# A nanobody against an archaeal arginine–tRNA ligase

A glutamate sits on a helix of our target, offering its carboxylate to hydrogen-bond donors amid leucines, aromatic rings and arginines. The protein is arginine–tRNA ligase from a Candidatus Bathyarchaeota archaeon, possibly just one domain of it, and our binder is a nanobody. All structures here are predicted, and every effect on binding is computed from them, not measured.

Here is the target: MLNVSPLKVVNFTWDRVLNFEANSGPYIQYAYARANSILRKYGSASLPPAKPELLNHPLERRLIIELSKFPEVFQEAADQYRVESLTQYASRLAEAFNLFYDHLPVLKAEGDLKASRLWLVEGVRKVLGNCLSLMGIPTLKRM

And here is the starting nanobody: QVQLQESGGGLVQPGGSLRLSCAASGTTVGLYLMGWYRQAPGKERELVASITTDGSTYYAESVEGRFTISRDNVKNTLYLQMNSLKPEDTAMYYCRDWMSQSWGQGTQVTVSS

The two are predicted to dock like this:
Amino acid sequence: MLNVSPLKVVNFTWDRVLNFEANSGPYIQYAYARANSILRKYGSASLPPAKPELLNHPLERRLIIELSKFPEVFQEAADQYRVESLTQYASRLAEAFNLFYDHLPVLKAEGDLKASRLWLVEGVRKVLGNCLSLMGIPTLKRM
Amino acid sequence: QVQLQESGGGLVQPGGSLRLSCAASGTTVGLYLMGWYRQAPGKERELVASITTDGSTYYAESVEGRFTISRDNVKNTLYLQMNSLKPEDTAMYYCRDWMSQSWGQGTQVTVSS
Repeated sequence: MLNVSPLKVVNFTWDRVLNFEANSGPYIQYAYARANSILRKYGSASLPPAKPELLNHPLERRLIIELSKFPEVFQEAADQYRVESLTQYASRLAEAFNLFYDHLPVLKAEGDLKASRLWLVEGVRKVLGNCLSLMGIPTLKRM
Repeated sequence: QVQLQESGGGLVQPGGSLRLSCAASGTTVGLYLMGWYRQAPGKERELVASITTDGSTYYAESVEGRFTISRDNVKNTLYLQMNSLKPEDTAMYYCRDWMSQSWGQGTQVTVSS
């Protein structure tokens, strides 16, 4: 049982919502810039073939699941003009990506695993870029 | 301005336990991906544990099964319970959210007999 007054709990929830809305755009933009930077550092115009069966880590699977949801989220946002749904999705995808990148090497991985992880990074870049465009938020490329 | 204040470090014998705390102000614990990081002498800073907005937890292989990350959204505090400590765990420990751009002072954990 919480050891706080009901009024304090209500104010905490309200502050949480306001902080989320104020920081969602920059959070998504940062993740997009990171994905783009990884692909620029790789340097090739095309990615080698992926072997999806190598992507067995729970964090890879989490990221794949979030990426797979984009078509449905896009359709729902377009049909209902609900920017908040798209923002919430983009934030979850950014989180999944940041978690993936923090725990698993991409550019330091080798062979087919590296190629497969780079395809995940490319997917993230494309989907977050589309989300930012639909939200009317400029994409930030590395300066 | 965002501030994350680490505490709870100290000197402990191998096999012992410590609980680290990270009190947040200017941000809300649980709003973004958060984590504990550590830097041992002469080594690069490394991720130790992460907790997502939905409460899922992830650990570096070297600490899995021994460390537990958790948070208290009402107290606005992130925790790291460290059990079965080894000399290899000796490091300065830092908490961070993904919106933070600077590192705090950290809290020193020293595992020595």

Numbering runs sequentially along each chain, with no antibody scheme. We build each mutant on the best design so far and compare the two.

1. Leu31Lys/Tyr32His/Leu33Ile/Tyr58Trp is a far poorer predicted binder. In the starting design, CDR1's Leu31 rests against target Asn19 and Phe20, Tyr32 against target Asn23 and Tyr27, and Leu33 against target Asn98 and Leu99. CDR2's Tyr58 covers target Leu59, Leu99 and His103. A charged lysine may suit the first patch badly, but the mutant has no reliable pose in which to check.

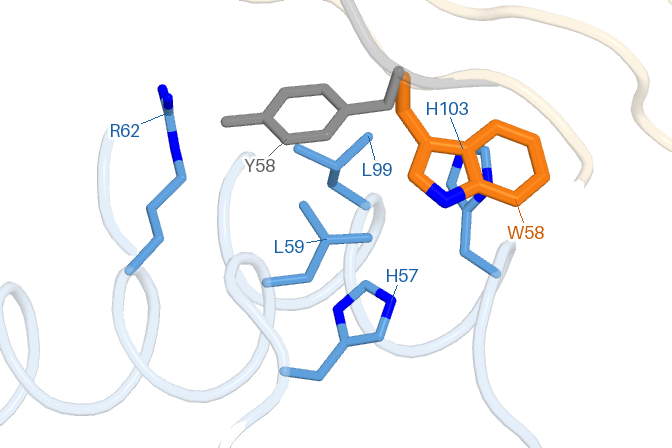
Tyr58Trp is overlaid on the earlier pose near target Leu59, Arg62, Leu99 and His103, with the old side chain gray, the new one orange and target residues blue. Here and below, any dashes link polar atoms that lie close in one sampled model; the text goes by what most predictions agree on, which may be fewer bonds.

2. With Thr28Ile/Thr53Ser, predicted affinity decreases sharply. Thr28 in CDR1 hydrogen-bonds to target Asn19, and Thr53 in CDR2 to our glutamate, target Glu95. Serine keeps a hydroxyl and isoleucine does not, so suspicion falls on position 28, although the new complex is too uncertain to confirm it.

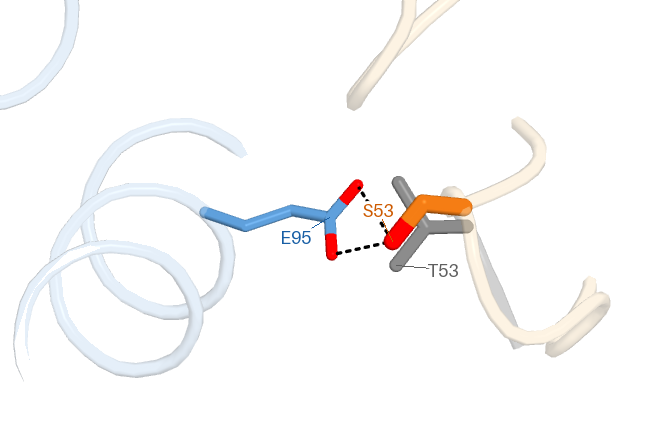
Thr53Ser is shown beside target Glu95.

3. Thr28Trp/Ser50His/Thr52Tyr/Met99Ile is predicted to weaken binding greatly. Three small side chains, facing target Asn19, His103 and Glu95 respectively, become rings, while CDR3's methionine on target Tyr27 gives way to a branched residue. Crowding is plausible, but no dependable pose emerges.

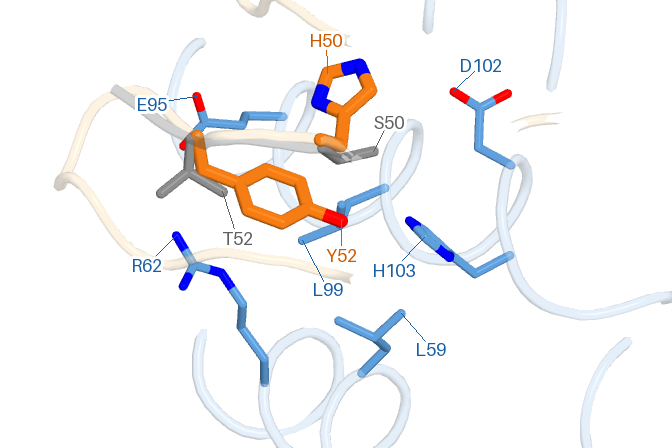
Thr52Tyr/Ser50His is overlaid on the earlier pose near target Glu95, Leu99 and His103.

4. For Thr28Pro/Tyr32Asn, predicted affinity decreases steeply. Proline removes the hydroxyl that bonds to target Asn19 and constrains CDR1, while asparagine gives up the ring lying against target Asn23 and Tyr27. Either could matter, and the nanobody's placement is left unresolved.

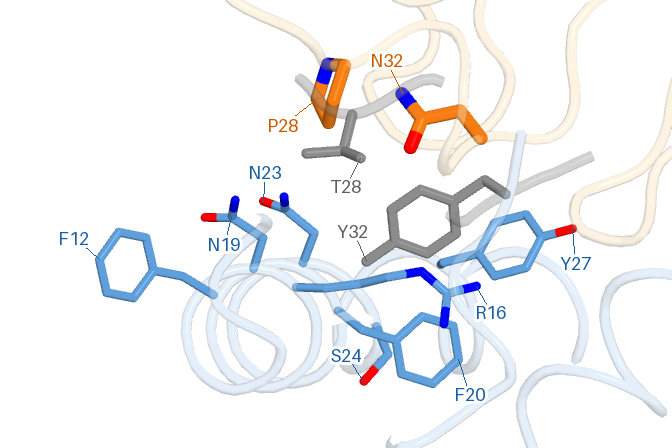
Tyr32Asn/Thr28Pro appears with target Arg16, Asn19, Asn23 and Tyr27.

5. Leu33Phe/Thr52Ser/Ser56Asp/Tyr58Phe is a poorer predicted binder. It adds bulk against target Asn98 and Leu99, trims a methyl beside target Glu95, and both adds an acid and removes a hydroxyl near target Arg62. Without a trustworthy pose, we cannot tell which matters.

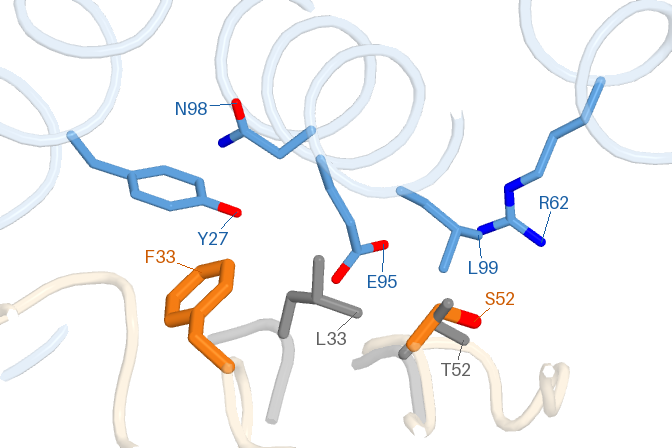
Leu33Phe/Thr52Ser is laid onto the earlier pose beside target Glu95, Asn98 and Leu99.

6. Ser50Phe/Met99Glu is predicted to weaken binding severely. CDR2's Ser50 hydrogen-bonds to target His103, which phenylalanine's side chain cannot do, and glutamate puts a charge where methionine lies on target Tyr27. Both look like chemical mismatches, though the mutant's own contacts are uncertain.

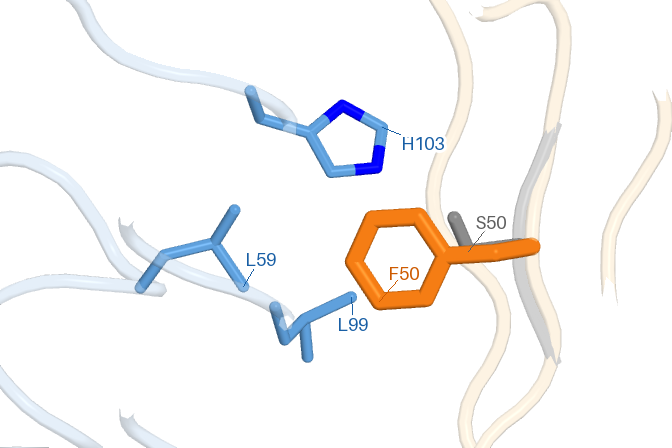
Ser50Phe is laid onto the earlier pose near target Leu59, Leu99 and His103.

7. With Tyr32Gly/Thr53Ser, predicted affinity increases. Glycine gives up the tyrosine's packing and its hydrogen bond to the backbone of target Asn23. Next door, however, the binder's Leu33 now touches target Glu95 and bonds to it through its backbone, while Ser53 keeps both hydrogen bonds to that glutamate. Perhaps glycine lets CDR1 settle closer, though neither change is tested alone. We carry both forward.

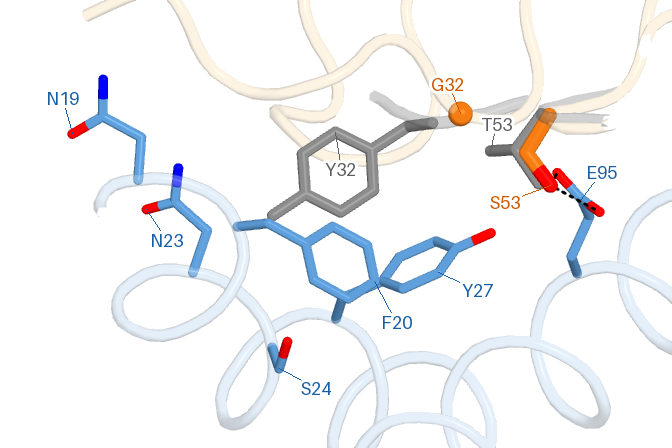
Tyr32Gly/Thr53Ser is shown with target Asn23, Tyr27 and Glu95.

8. Met99Leu, in CDR3, is a better predicted binder. Both side chains lie against target Asn23 and Tyr27, so the contacts do not explain the gain. Leucine, being less flexible, may cost less to hold in place. It joins the best design so far.

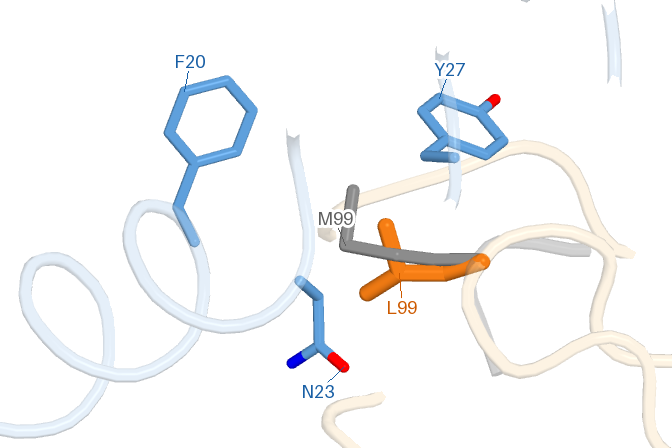
Met99Leu appears beside target Phe20, Asn23 and Tyr27.

9. Thr52Ile/Thr57Ala/Tyr58Phe/Leu99Met is predicted to strengthen binding. In CDR2, Ile52 keeps the contacts with target Glu95 and Leu99, and Phe58 stays on target Leu59 and Leu99 while losing the hydrogen bond to target Arg62. Position 57 makes no lasting contact either way. A more hydrophobic cover probably suits those two leucines, but the credit belongs to the set. We keep all four changes, including the return to methionine.

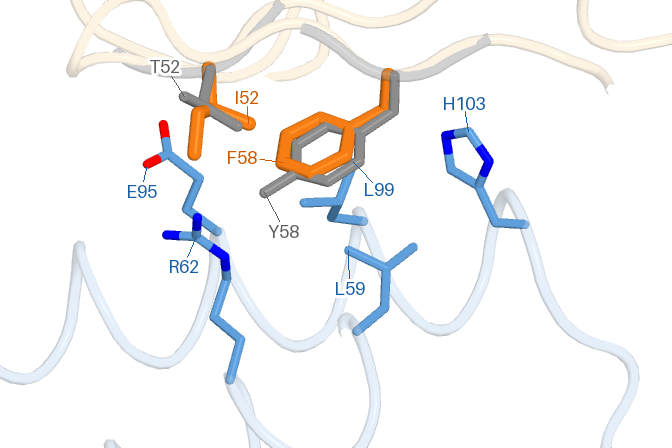
Tyr58Phe/Thr52Ile is shown with target Leu59, Arg62, Glu95 and Leu99.

10. With Ile52Tyr/Ser56Glu/Phe58Thr/Gln101Phe, predicted affinity decreases. Tyr52 reaches target Arg62, and Glu56 forms a salt bridge with it. But Thr58 all but loses the target's two leucines, CDR3's Phe101 drops the hydrogen bond to target Arg34, and Leu33 loses its backbone bonds to target Tyr27 and Glu95. The new contacts apparently cannot repay those losses.

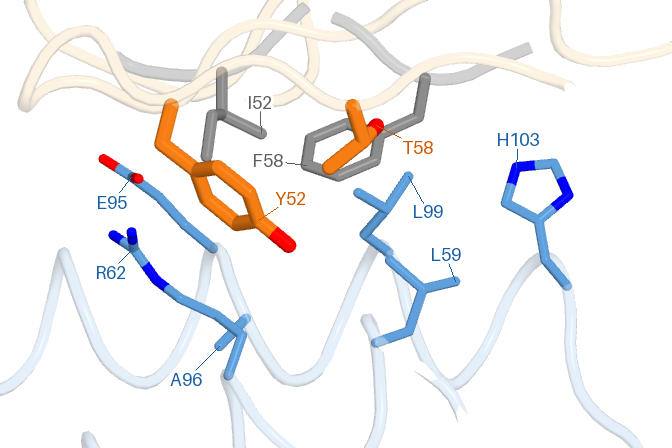
Ile52Tyr/Phe58Thr appears among target Leu59, Arg62, Glu95 and Leu99.

11. Gly30Phe/Gly32Arg/Leu33Phe/Ser53Tyr is a much poorer predicted binder. Two CDR1 glycines that only graze the target become large residues, and both residues bonding to target Glu95 gain rings. This may overfill the space around the glutamate, but there is no credible pose to inspect.

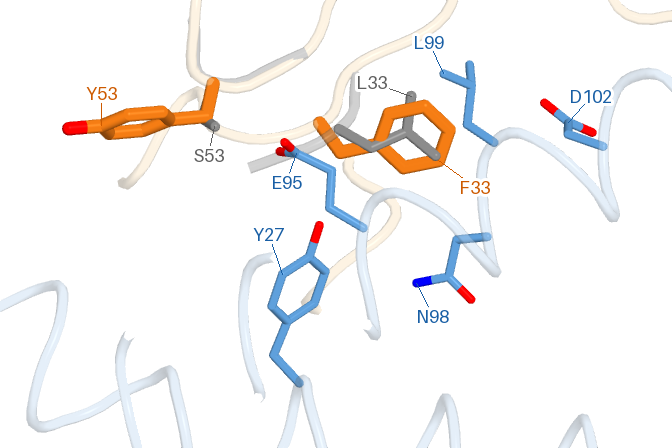
Leu33Phe/Ser53Tyr is overlaid on the earlier pose near target Tyr27, Glu95, Asn98 and Leu99.

12. Gly30Ser/Gly32Pro is predicted to weaken binding greatly. Gly30 merely brushes target Arg16, and Gly32 target Tyr27 and Glu95, yet the mutant cannot be placed reliably. The loop may need backbone angles that glycine adopts easily and proline, especially, cannot.

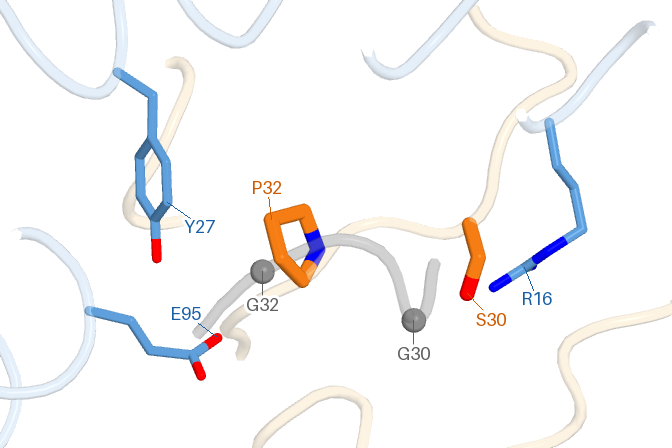
Gly32Pro/Gly30Ser is laid onto the earlier pose with target Arg16, Tyr27 and Glu95.

13. For Leu31Asp/Gln101Tyr, predicted affinity decreases sharply. Asp31 loses target Asn19 and sets a charge against target Phe20. The binder's new Tyr101 stays on target Tyr30 and reaches target Met143, but gives up the bond to target Arg34. Leu33's backbone bond to target Tyr27 also goes. These costs seem to outweigh the gains, which include a bond from framework Asn73 to target Arg16.

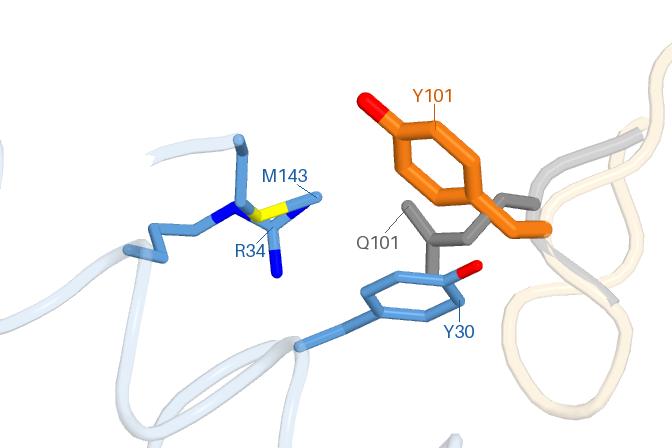
Gln101Tyr is shown with target Tyr30, Arg34 and Met143.

14. Leu31Ile/Tyr59Val is a far poorer predicted binder. Isoleucine branches closer to the backbone and may fit target Asn19 and Phe20 less well. Tyr59 hardly meets target His103, but could support CDR2 itself. With no settled pose, the cause remains open.

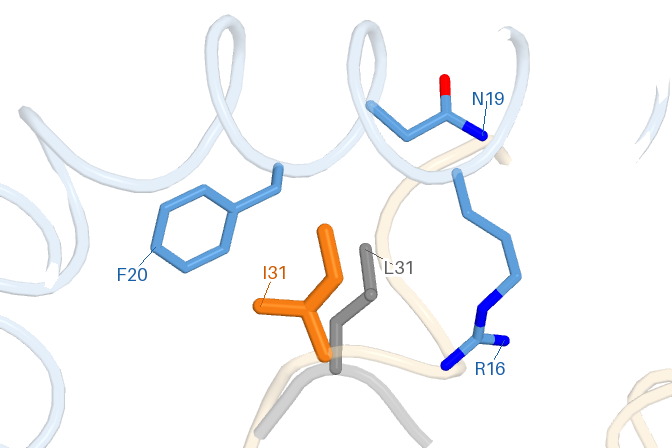
Leu31Ile is overlaid on the earlier pose beside target Arg16, Asn19 and Phe20.

15. Trp98His/Met99Tyr, in CDR3, is predicted to weaken binding. Tryptophan spans target Arg34, Asn98, Tyr101 and Asp102, whereas histidine offers only a hydrogen bond to that aspartate. Tyr99 adds packing and bonds to the backbone of target Phe20 and Ser24, but Gln101 loses its bond to target Arg34. The broad indole may be worth more than the new polar contacts.

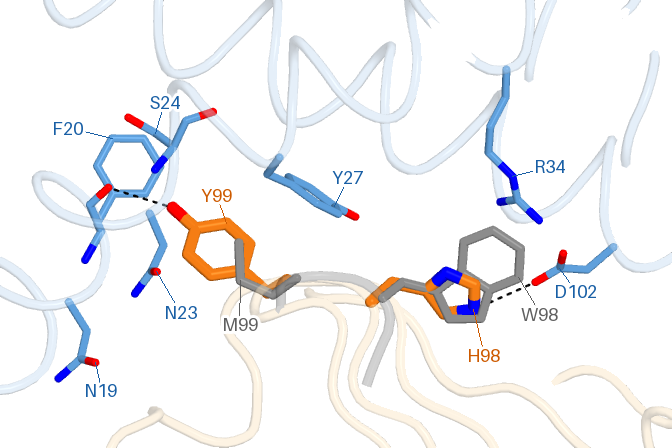
Met99Tyr/Trp98His appears with target Phe20, Ser24, Tyr27, Arg34 and Asp102.

16. Ser53His leaves predicted affinity about the same. Histidine preserves both hydrogen bonds to target Glu95 and leans on that residue and target Arg92. Leu31 gains a backbone bond to the same arginine as Leu33 loses one to target Tyr27, which looks like an even trade. We keep serine.

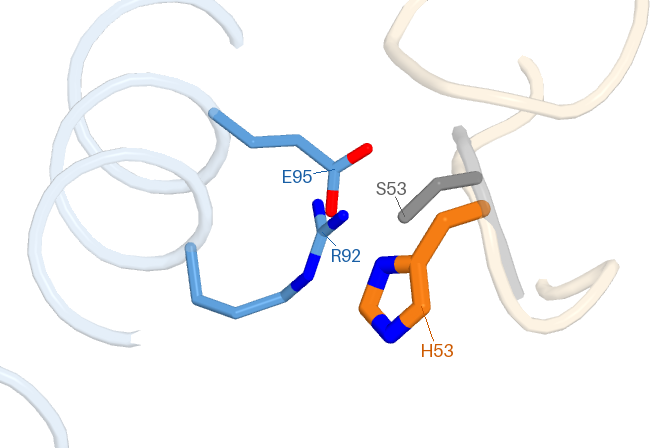
Ser53His is shown beside target Arg92 and Glu95.

17. With Ser53Asn, predicted affinity decreases steeply. Serine bonds to target Glu95 through both side chain and backbone, whereas asparagine yields no reliable pose. Size alone is an unlikely reason, since histidine fits. Perhaps the amide cannot meet the carboxylate as threonine, serine and histidine do.

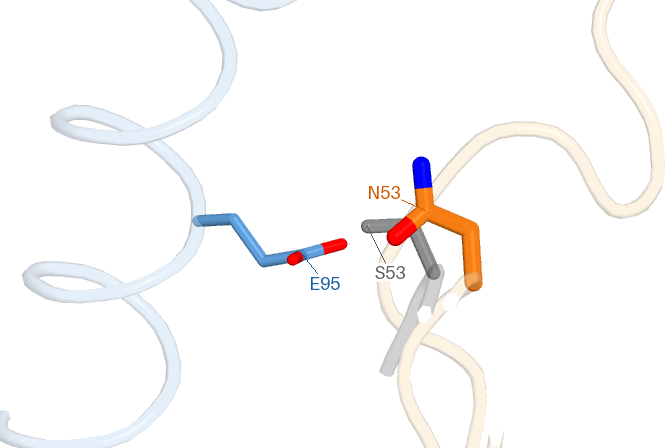
Ser53Asn is laid onto the earlier pose beside target Glu95.

The best design overall is mutant 9, a far better predicted binder than the start, with a confidently modelled interface. Its net changes are Tyr32Gly/Thr52Ile/Thr53Ser/Thr57Ala/Tyr58Phe.

Here is its sequence: QVQLQESGGGLVQPGGSLRLSCAASGTTVGLGLMGWYRQAPGKERELVASIISDGSAFYAESVEGRFTISRDNVKNTLYLQMNSLKPEDTAMYYCRDWMSQSWGQGTQVTVSS

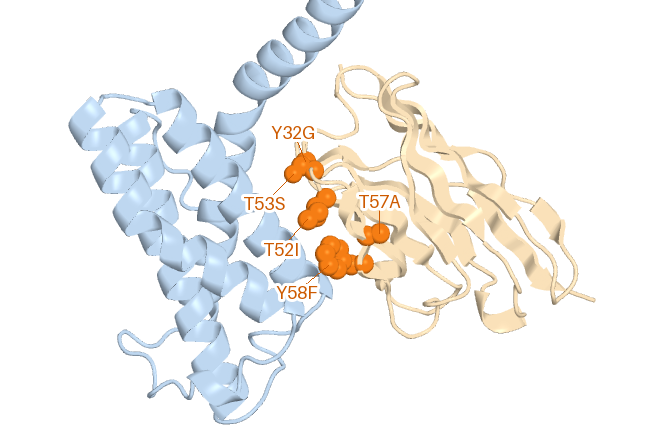
The final complex shows the target in pale blue and the binder in pale orange, with side chains that differ from the start as orange spheres.

So what does this target want? The predictions favor hydrogen bonds to target Glu95 from the backbone of binder Leu33 and from serine or histidine at 53, with glycine at 32 nearby. They favor hydrophobic binder residues around that centre: Leu33, Ile52 and Phe58 over the target's leucine patch, Leu31 on target Phe20, and methionine or leucine at 99 on target Tyr27. The binder's Trp98 supplies a broad ring, while its polar Thr28, Tyr37, Ser50 and Gln101 bond to target Asn19, Asp102, His103 and Arg34, respectively.

The predictions disfavor asparagine at binder position 53. Less certainly, because these changes come in groups, they also argue against charge at 31, proline in CDR1, rings at 33, 50 or 52, losing the hydroxyl at 28 or the amide at 101, and shrinking the side chain at 58 or 98.